Designing a nanobody against an ArsR family regulator

The target is an ArsR family transcriptional regulator from Paenibacillaceae, or possibly one domain of it. The site combines helices, loops and a strand tryptophan.

Target sequence: MQEIHEMAEQFKLLGDKTRLTMLALLKERALCVYEIVELLDTSQPNASQHLRKLKDAGLVIETRKGQWIYYSLNVENKPYIHAVLSHIPSLKEKTDQMNNNCCE

Starting nanobody: QVQLVESGGGLVQPGGSLRLSCAASGFTFSDYMMTWVRQAPGKGPEWIAVILNDGPAKRTDSTKGRFTISRDNAKNTLYLQMTSLKPEDTALYYCAKGGPGLRILDRAYRGPGTQVTVSS

Computed backbone of the complex, before any changes:
Amino acid sequence: MQEIHEMAEQFKLLGDKTRLTMLALLKERALCVYEIVELLDTSQPNASQHLRKLKDAGLVIETRKGQWIYYSLNVENKPYIHAVLSHIPSLKEKTDQMNNNCCE
Amino acid sequence: QVQLVESGGGLVQPGGSLRLSCAASGFTFSDYMMTWVRQAPGKGPEWIAVILNDGPAKRTDSTKGRFTISRDNAKNTLYLQMTSLKPEDTALYYCAKGGPGLRILDRAYRGPGTQVTVSS
């Protein structure tokens, strides 16, 4: 019962194009908030809203490095989520297009 | 429609200072990060500094901390304070909506620029 409820809530989160894209980008590497906003071409409030939902559900880890916030994927203990993301073609070309790694 | 208008450029002697401004309209300025970019003759665009909508900022290492980005969301204006200017800073400076990644090449997301010339 508890496991089905948790799984259903997690899949509901994945059912959003923006959040699924965020997870797919983070599959390539950890990203700072500026990189995520740039790659999604969206407003900062919109990106922050989605990132908060992913963080609250335990799908990403938020880390502060200096004045910047870093996000990393947290799905190693969630094999269903890991499996879904493995079916998405690599977005490494997109993450490699970032001109700098200014989060550090 | 995004509209960005830079000002404050000009001719300045080495060691001098300038403050560039970028007046923004056509979008909710306070929701977006903004970037200053420069392009010297015969070179590709080089991002200078990026600032998040709420103030955290990063600047490129190549300017060695001489340039400071800031913004005034109430006035829809982006600023670049340049100090200790050198001849190699001579370039067209423009502001862009968004970060230094993919958007700095898209003219729909940037202004026409203001020329900065550092020469004795």

All structures and outcomes here are computed rather than measured, so real binding may differ. Residues are numbered sequentially along each chain, not by an antibody scheme. Every swap is made in the binder, and each mutant is built on and compared with the current lead, initially the starting nanobody.

1. Q: Asn53, in binding loop CDR2, hydrogen-bonds to target Gln44. Does glutamine in its place strengthen, weaken or preserve binding? A: Weakens it greatly, by this prediction. No reliable complex emerges to show why.

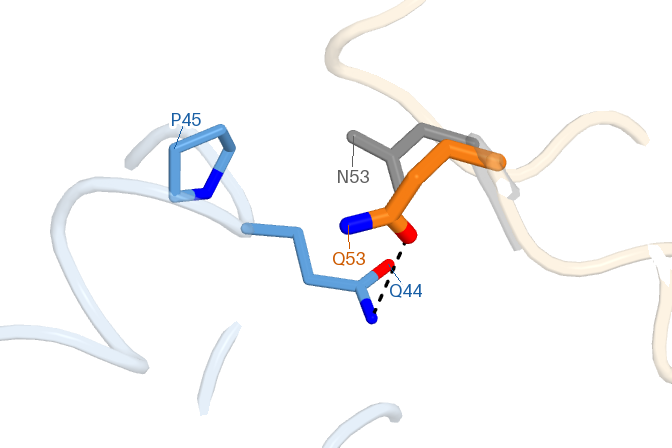
Glutamine (new, orange) in place of Asn53 (old, gray), with target Gln44 and Pro45 (blue). Here and below, any dashes link polar atoms that lie close in one sampled model; the text counts only contacts that most of the models share.

2. Q: Asp31 (CDR1) contacts target Gln44 and Pro45, Val50 (CDR2) grazes target Cys102, and the Gly99 backbone (CDR3) hydrogen-bonds to target Glu38. With leucine, alanine and leucine in their respective places, is binding tighter, looser or the same? A: Far looser, as modelled. The binder's placement is uncertain, and no single swap can be blamed.

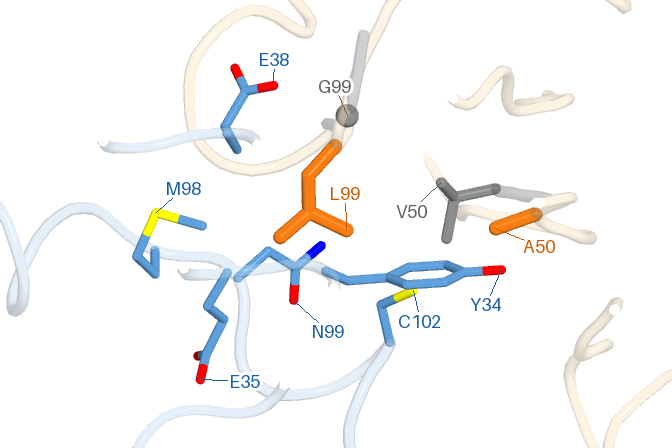
Leucine in place of Gly99 and alanine in place of Val50, with target Tyr34, Glu38 and Cys102.

3. Q: Tyr32 (CDR1) touches target Ser43, Leu52 (CDR2) meets target Tyr34, Gln44 and Trp68, and Arg103 (CDR3) bonds to target Glu38 and Asp41. Could phenylalanine, isoleucine and serine in their respective places cost some grip? A: Yes, the predicted grip loosens sharply. Without a dependable structure, the cause stays open.

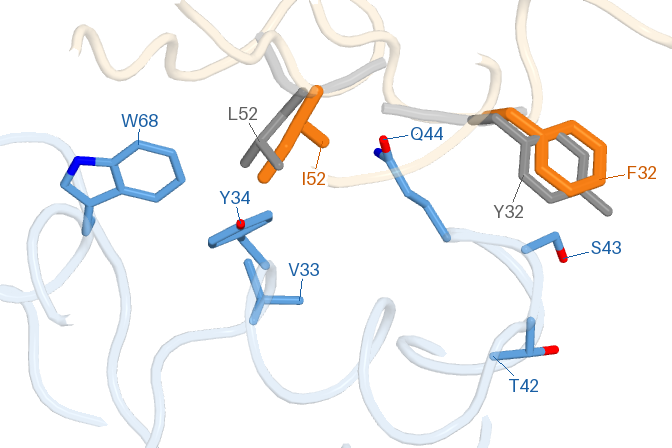
Isoleucine in place of Leu52 and phenylalanine in place of Tyr32, with target Tyr34, Ser43 and Trp68.

4. Q: Pro100 (CDR3) rests against target Tyr34 and hydrogen-bonds through its backbone to target Asn99. Glycine in its place: keep, cut or indifferent? A: Keep; predicted binding improves, making this the current lead. Gly100 only grazes target Glu38, but binder Leu102 gains packing against target Glu38 and Leu39. Flexibility may let the loop settle better.

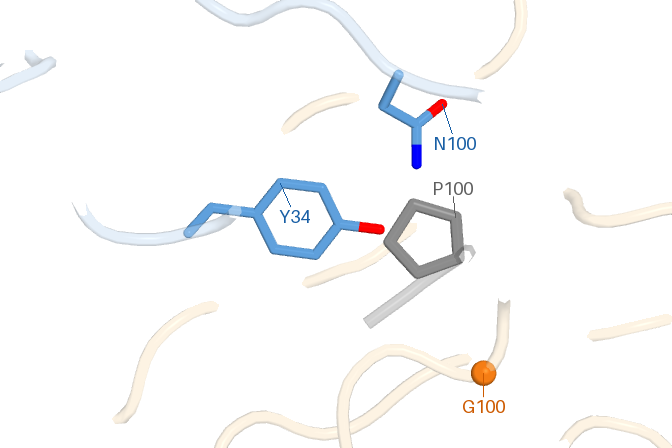
Glycine in place of Pro100, with target Tyr34 and Asn100.

5. Q: Glutamine in place of Gly99, whose backbone bonds to target Glu38: good idea or bad? A: Bad idea; computed binding drops steeply. Glutamine keeps that bond and adds packing against target Tyr34 and Glu38. However, binder Leu102 loses its hydrogen bond to target Glu38 and contact with target Leu39, and binder Arg103 loses its salt bridge to target Asp41. The added bulk probably displaces the loop.

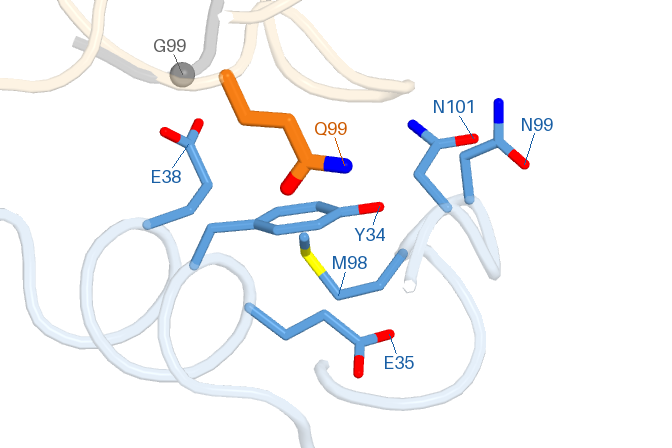
Glutamine in place of Gly99, with target Tyr34 and Glu38.

6. Q: Met33 (CDR1) nestles among target Tyr34, Val37, Glu38 and Gln44. Is binding better or worse with asparagine in its place? A: Much worse, the prediction says. Asparagine offers only a hydrogen bond to target Gln44, with which binder Leu52 loses packing and binder Asn53 loses hydrogen bonds. A short polar side chain seems unable to fill this partly hydrophobic patch.

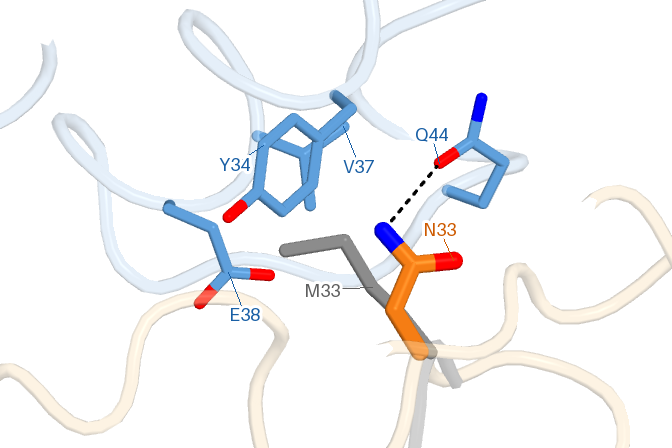
Asparagine in place of Met33, with target Tyr34, Val37, Glu38 and Gln44.

7. Q: Pro56 (CDR2) lies against target Gln67 and Trp68. Does glycine in its place strengthen, weaken or preserve binding? A: Weakens it greatly, by this estimate. Glycine merely brushes Gln67, suggesting that proline's nonpolar surface or rigidity matters.

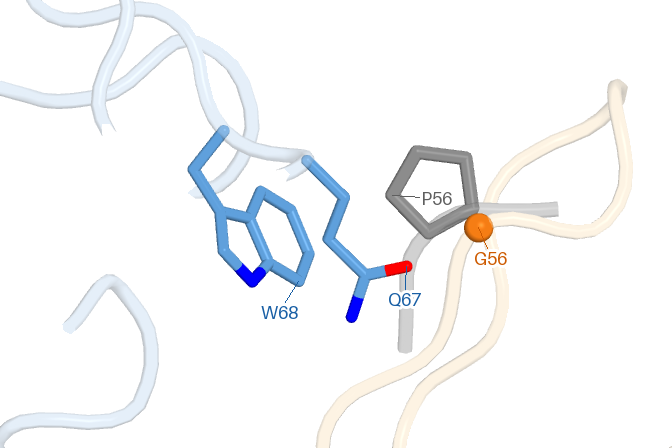
Glycine in place of Pro56, with target Gln67 and Trp68.

8. Q: Leu52 touches target Tyr34, Gln44 and Trp68. Proline in its place: tighter, looser or the same? A: Far looser, as predicted. Proline retains only Tyr34, and despite gains elsewhere, binder Met33 loses packing with target Glu38 and its backbone bond to Gln44. Proline probably reaches less far and distorts the backbone.

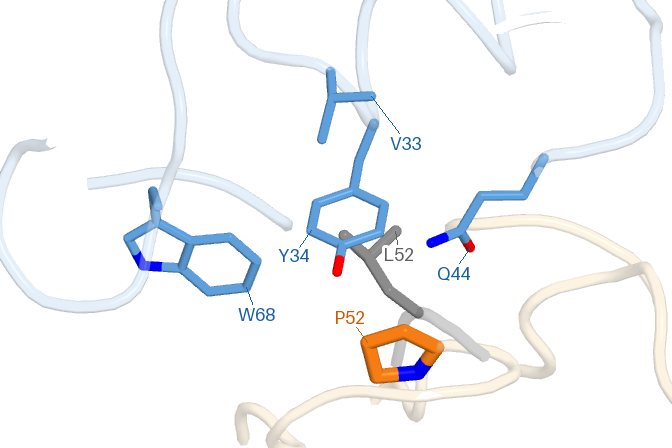
Proline in place of Leu52, with target Tyr34, Gln44 and Trp68.

9. Q: Leu52 meets target Tyr34, Gln44 and Trp68, Lys58 (CDR2) lines target Trp68, Asn101 and Cys102, and Gly99 bonds to target Glu38. Could methionine, asparagine and tyrosine in their respective places cost some grip? A: Yes, the modelled grip loosens severely. No convincing complex forms. Crowding at position 99 is plausible, but any of the swaps could contribute.

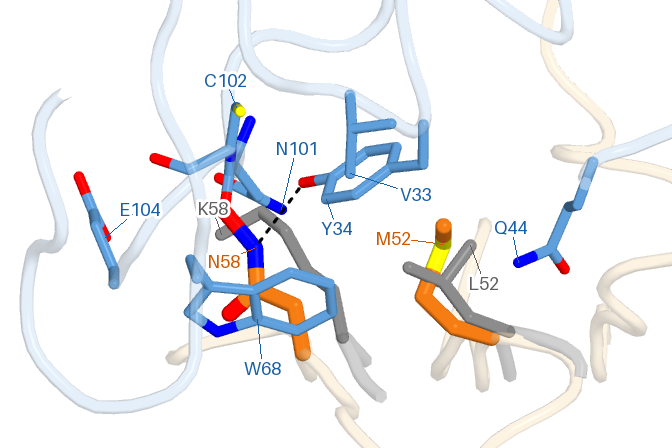
Asparagine in place of Lys58 and methionine in place of Leu52, with target Tyr34, Trp68 and Cys102.

10. Q: Asp31 contacts target Gln44 and Pro45, Leu52 meets target Tyr34, Gln44 and Trp68, and Gly55 (CDR2) skims target Gln67. Asparagine, isoleucine and glutamate in their respective places: keep, cut or indifferent? A: Cut; predicted binding worsens greatly. The new contacts are uncertain. Mutant 3 also carries Ile52, but neither mutant isolates it.

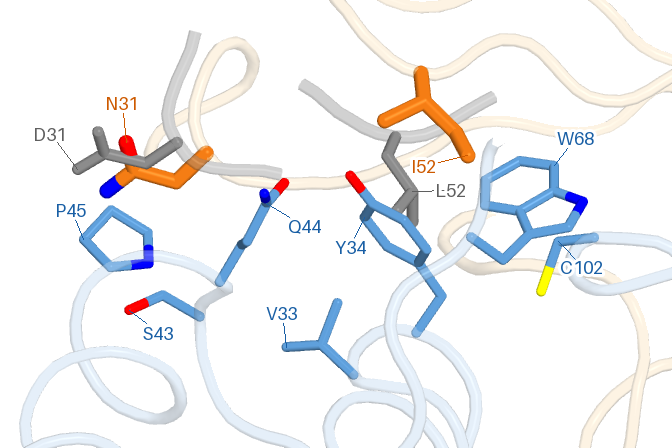
Isoleucine in place of Leu52 and asparagine in place of Asp31, with target Gln44, Pro45 and Trp68.

11. Q: Asp54 (CDR2) brushes target Gln44, Gly100 grazes target Glu38, and Ile104 (CDR3) has no lasting target partner. Asparagine, proline and glycine in their respective places: good idea or bad? A: Bad idea; expected binding plunges. No trustworthy arrangement appears. Restoring Pro100 may undo the earlier gain, though its share is unknown.

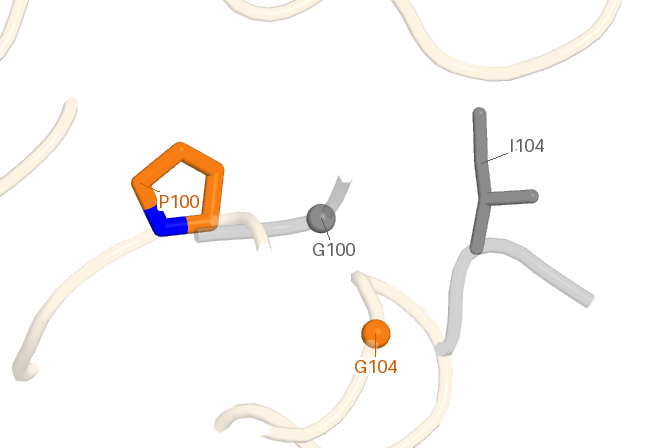
Proline in place of Gly100 and glycine in place of Ile104, with no target residue near enough to draw.

12. Q: Is binding better or worse with histidine in place of Pro56, which touches target Gln67 and Trp68? A: Worse, as computed. Histidine keeps both contacts and hydrogen-bonds to the Gln67 backbone. Yet binder Ala57 loses its bond to Gln67, and binder Leu52 leaves target Tyr34, so accommodating the ring may shift CDR2.

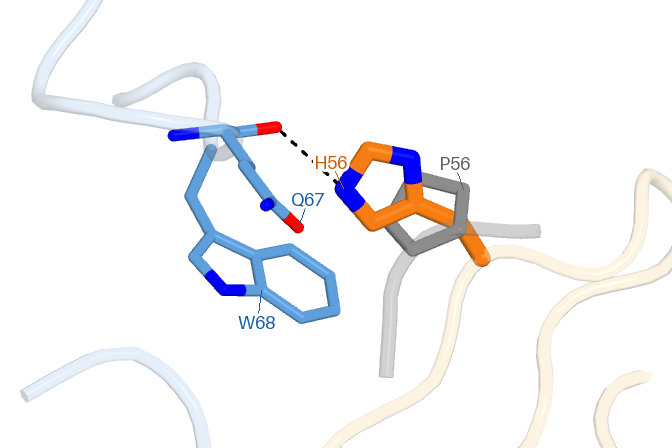
Histidine in place of Pro56, with target Gln67 and Trp68.

13. Q: Arg103 forms a salt bridge with target Asp41. Does tyrosine in its place strengthen, weaken or preserve binding? A: Weakens it, by this estimate. Tyrosine only skims target Glu38 and Asp41, an acidic pair that probably prefers a positive charge.

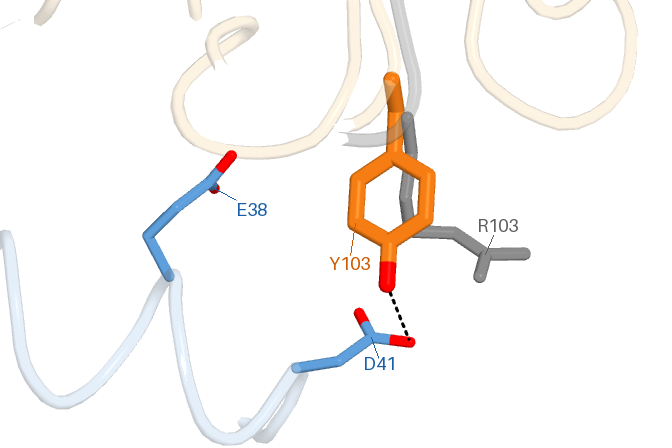
Tyrosine in place of Arg103, with target Glu38 and Asp41.

14. Q: The Gly101 backbone (CDR3) hydrogen-bonds to target Glu38. Phenylalanine in place of Gly101: tighter, looser or the same? A: Tighter, as predicted, so Phe101 joins Gly100 in the current lead. The bond survives, and the ring reaches target Met98 and Asn101, probably burying additional nonpolar surface.

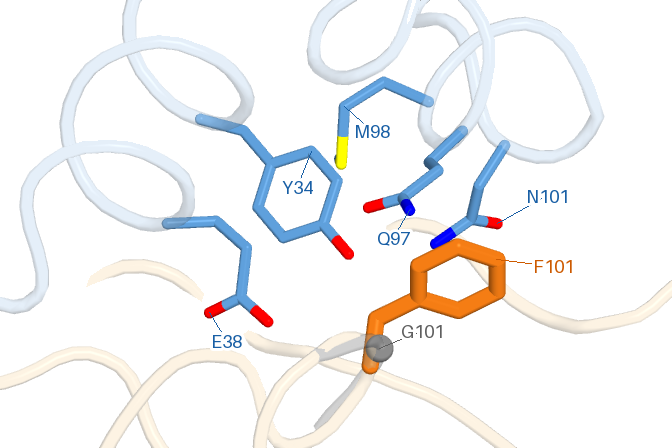
Phenylalanine in place of Gly101, with target Glu38, Met98 and Asn101.

15. Q: Could serine in place of Ala57 (CDR2), whose backbone bonds to target Gln67, cost some grip? A: No, the predicted grip stays about as before. The bond persists, presumably because it needs no particular side chain. The current lead keeps alanine.

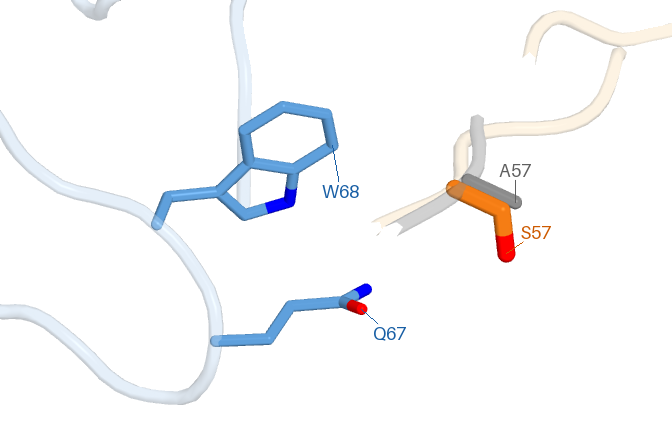
Serine in place of Ala57, with target Gln67 and Trp68.

16. Q: Pro56 still touches target Gln67 and Trp68. Glycine in its place, now alongside binder Phe101: keep, cut or indifferent? A: Cut; modelled binding worsens. Glycine makes no persistent contact, again suggesting that this spot needs a side chain.

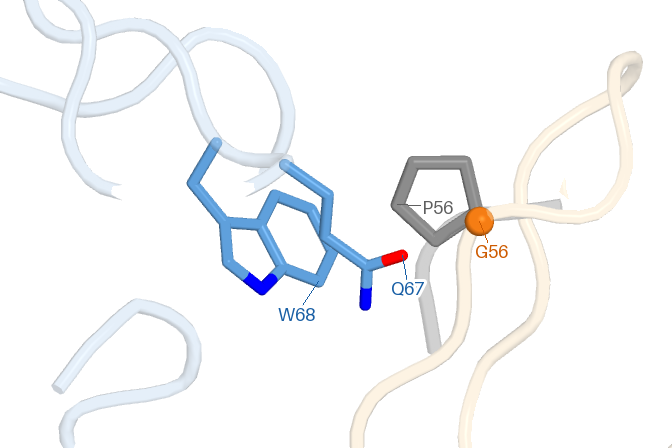
Glycine in place of Pro56, with target Gln67 and Trp68.

17. Q: Asp31 contacts target Gln44 and Pro45, Lys58 lines target Trp68, Asn101 and Cys102, and Leu102 (CDR3) sits among target Glu38, Leu39, Gln97 and Met98. Serine, phenylalanine and arginine in their respective places: good idea or bad? A: Bad idea; predicted binding falls sharply. The binder cannot be placed reliably. Putting a charge in leucine's partly oily niche is one possible cause among several.

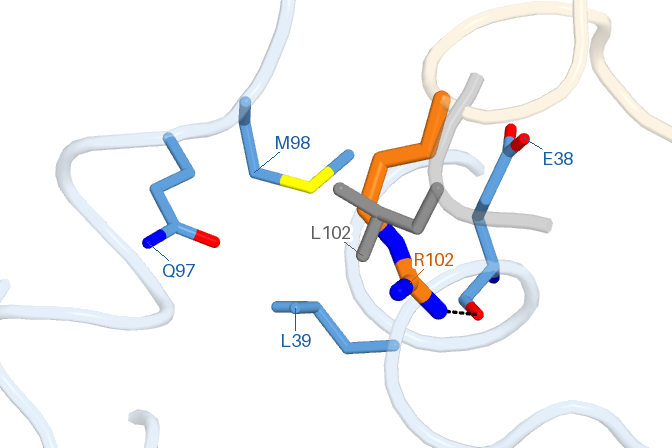
Arginine in place of Leu102, with target Glu38, Leu39, Gln97 and Met98.

18. Q: Asn53 bonds to target Gln44, Pro56 touches target Gln67 and Trp68, and Arg107 (CDR3) has no regular target partner. Is binding better or worse with glutamine, leucine and proline in their respective places? A: Better, as computed, and all three enter the current lead. Gln53 keeps the packing and backbone bond with Gln44 but drops the side-chain bond, Leu56 retains proline's partners, and Pro107 stays unengaged. Binder Tyr32 gains contact with target Thr42 and binder Lys58 bonds to target Asn101, while binder Met33 loses its backbone bond to Gln44. Since Gln53 alone fares badly in mutant 1, its companions or the intervening CDR3 swaps may compensate.

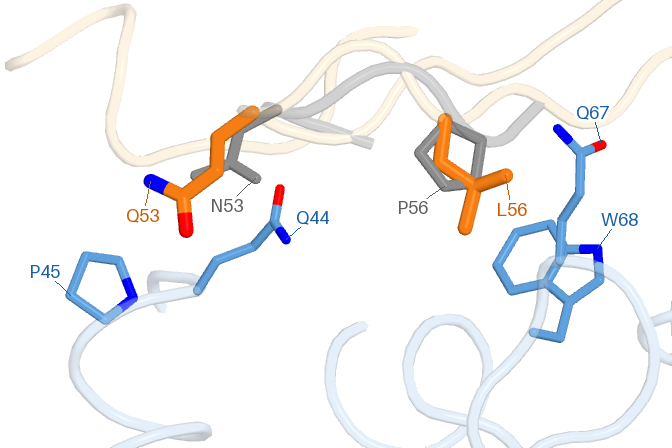
Glutamine in place of Asn53 and leucine in place of Pro56, with target Gln44, Gln67 and Trp68.

19. Q: Met33 touches target Tyr34, Val37, Glu38 and Gln44. Does threonine in its place strengthen, weaken or preserve binding? A: Weakens it greatly, by this estimate. Threonine hydrogen-bonds to Gln44 but rests only against Val37. Contacts shift elsewhere, with binder Lys58 losing hydrogen bonds to target Asn101 and Cys102. Like asparagine, threonine seems too short and polar.

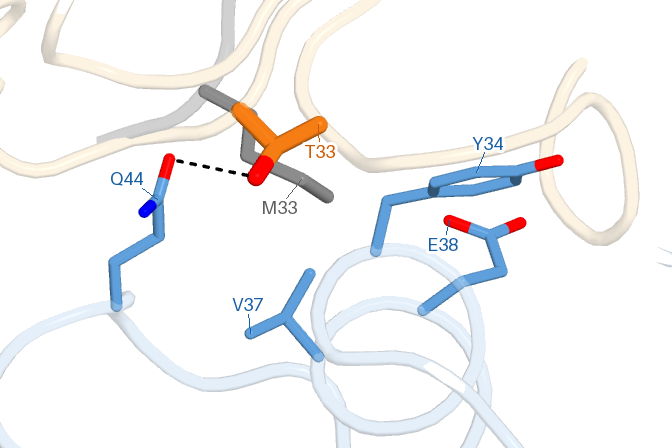
Threonine in place of Met33, with target Tyr34, Val37, Glu38 and Gln44.

The best design is mutant 18, predicted to bind far better than the start. It carries Gln53, Leu56, Gly100, Phe101 and Pro107.

Final sequence: QVQLVESGGGLVQPGGSLRLSCAASGFTFSDYMMTWVRQAPGKGPEWIAVILQDGLAKRTDSTKGRFTISRDNAKNTLYLQMTSLKPEDTALYYCAKGGGFLRILDPAYRGPGTQVTVSS

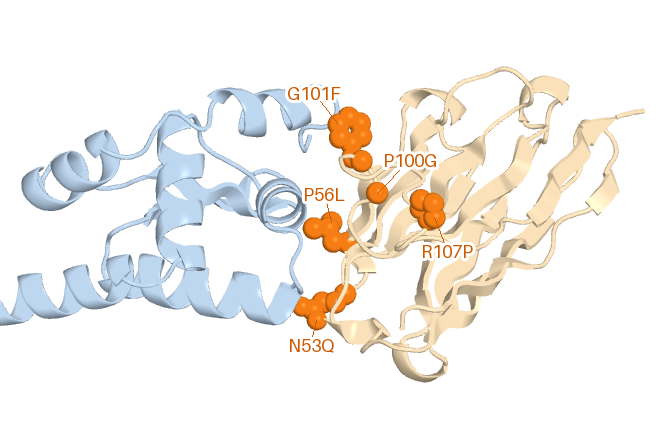
The final complex, with the target pale blue, the binder pale orange and the changed side chains as orange spheres.

What does this target want? In CDR1 and CDR2, the predictions favor nonpolar packing: a long methionine at 33 against target Tyr34 and Val37, leucine at 52 against target Gln44 and Trp68, and proline or leucine at 56 against target Gln67 and Trp68. The backbones of binder residues 31 and 53 hold target Gln44, while binder Lys58 reaches from target Trp68 to the loop around target Cys102.

In CDR3, they favor glycines at 99 and 100, an aromatic ring at 101 against target Met98, leucine at 102 beside target Leu39, and a positive charge at 103 for target Glu38 and Asp41. The loop's backbone supplies further hydrogen bonds to Glu38.

The predictions argue against short polar residues at binder position 33, proline at 52, glycine or histidine at 56, bulk at 99 and loss of the charge at 103. They also favor judging a swap by its neighbors, since a new contact can come at the expense of established ones.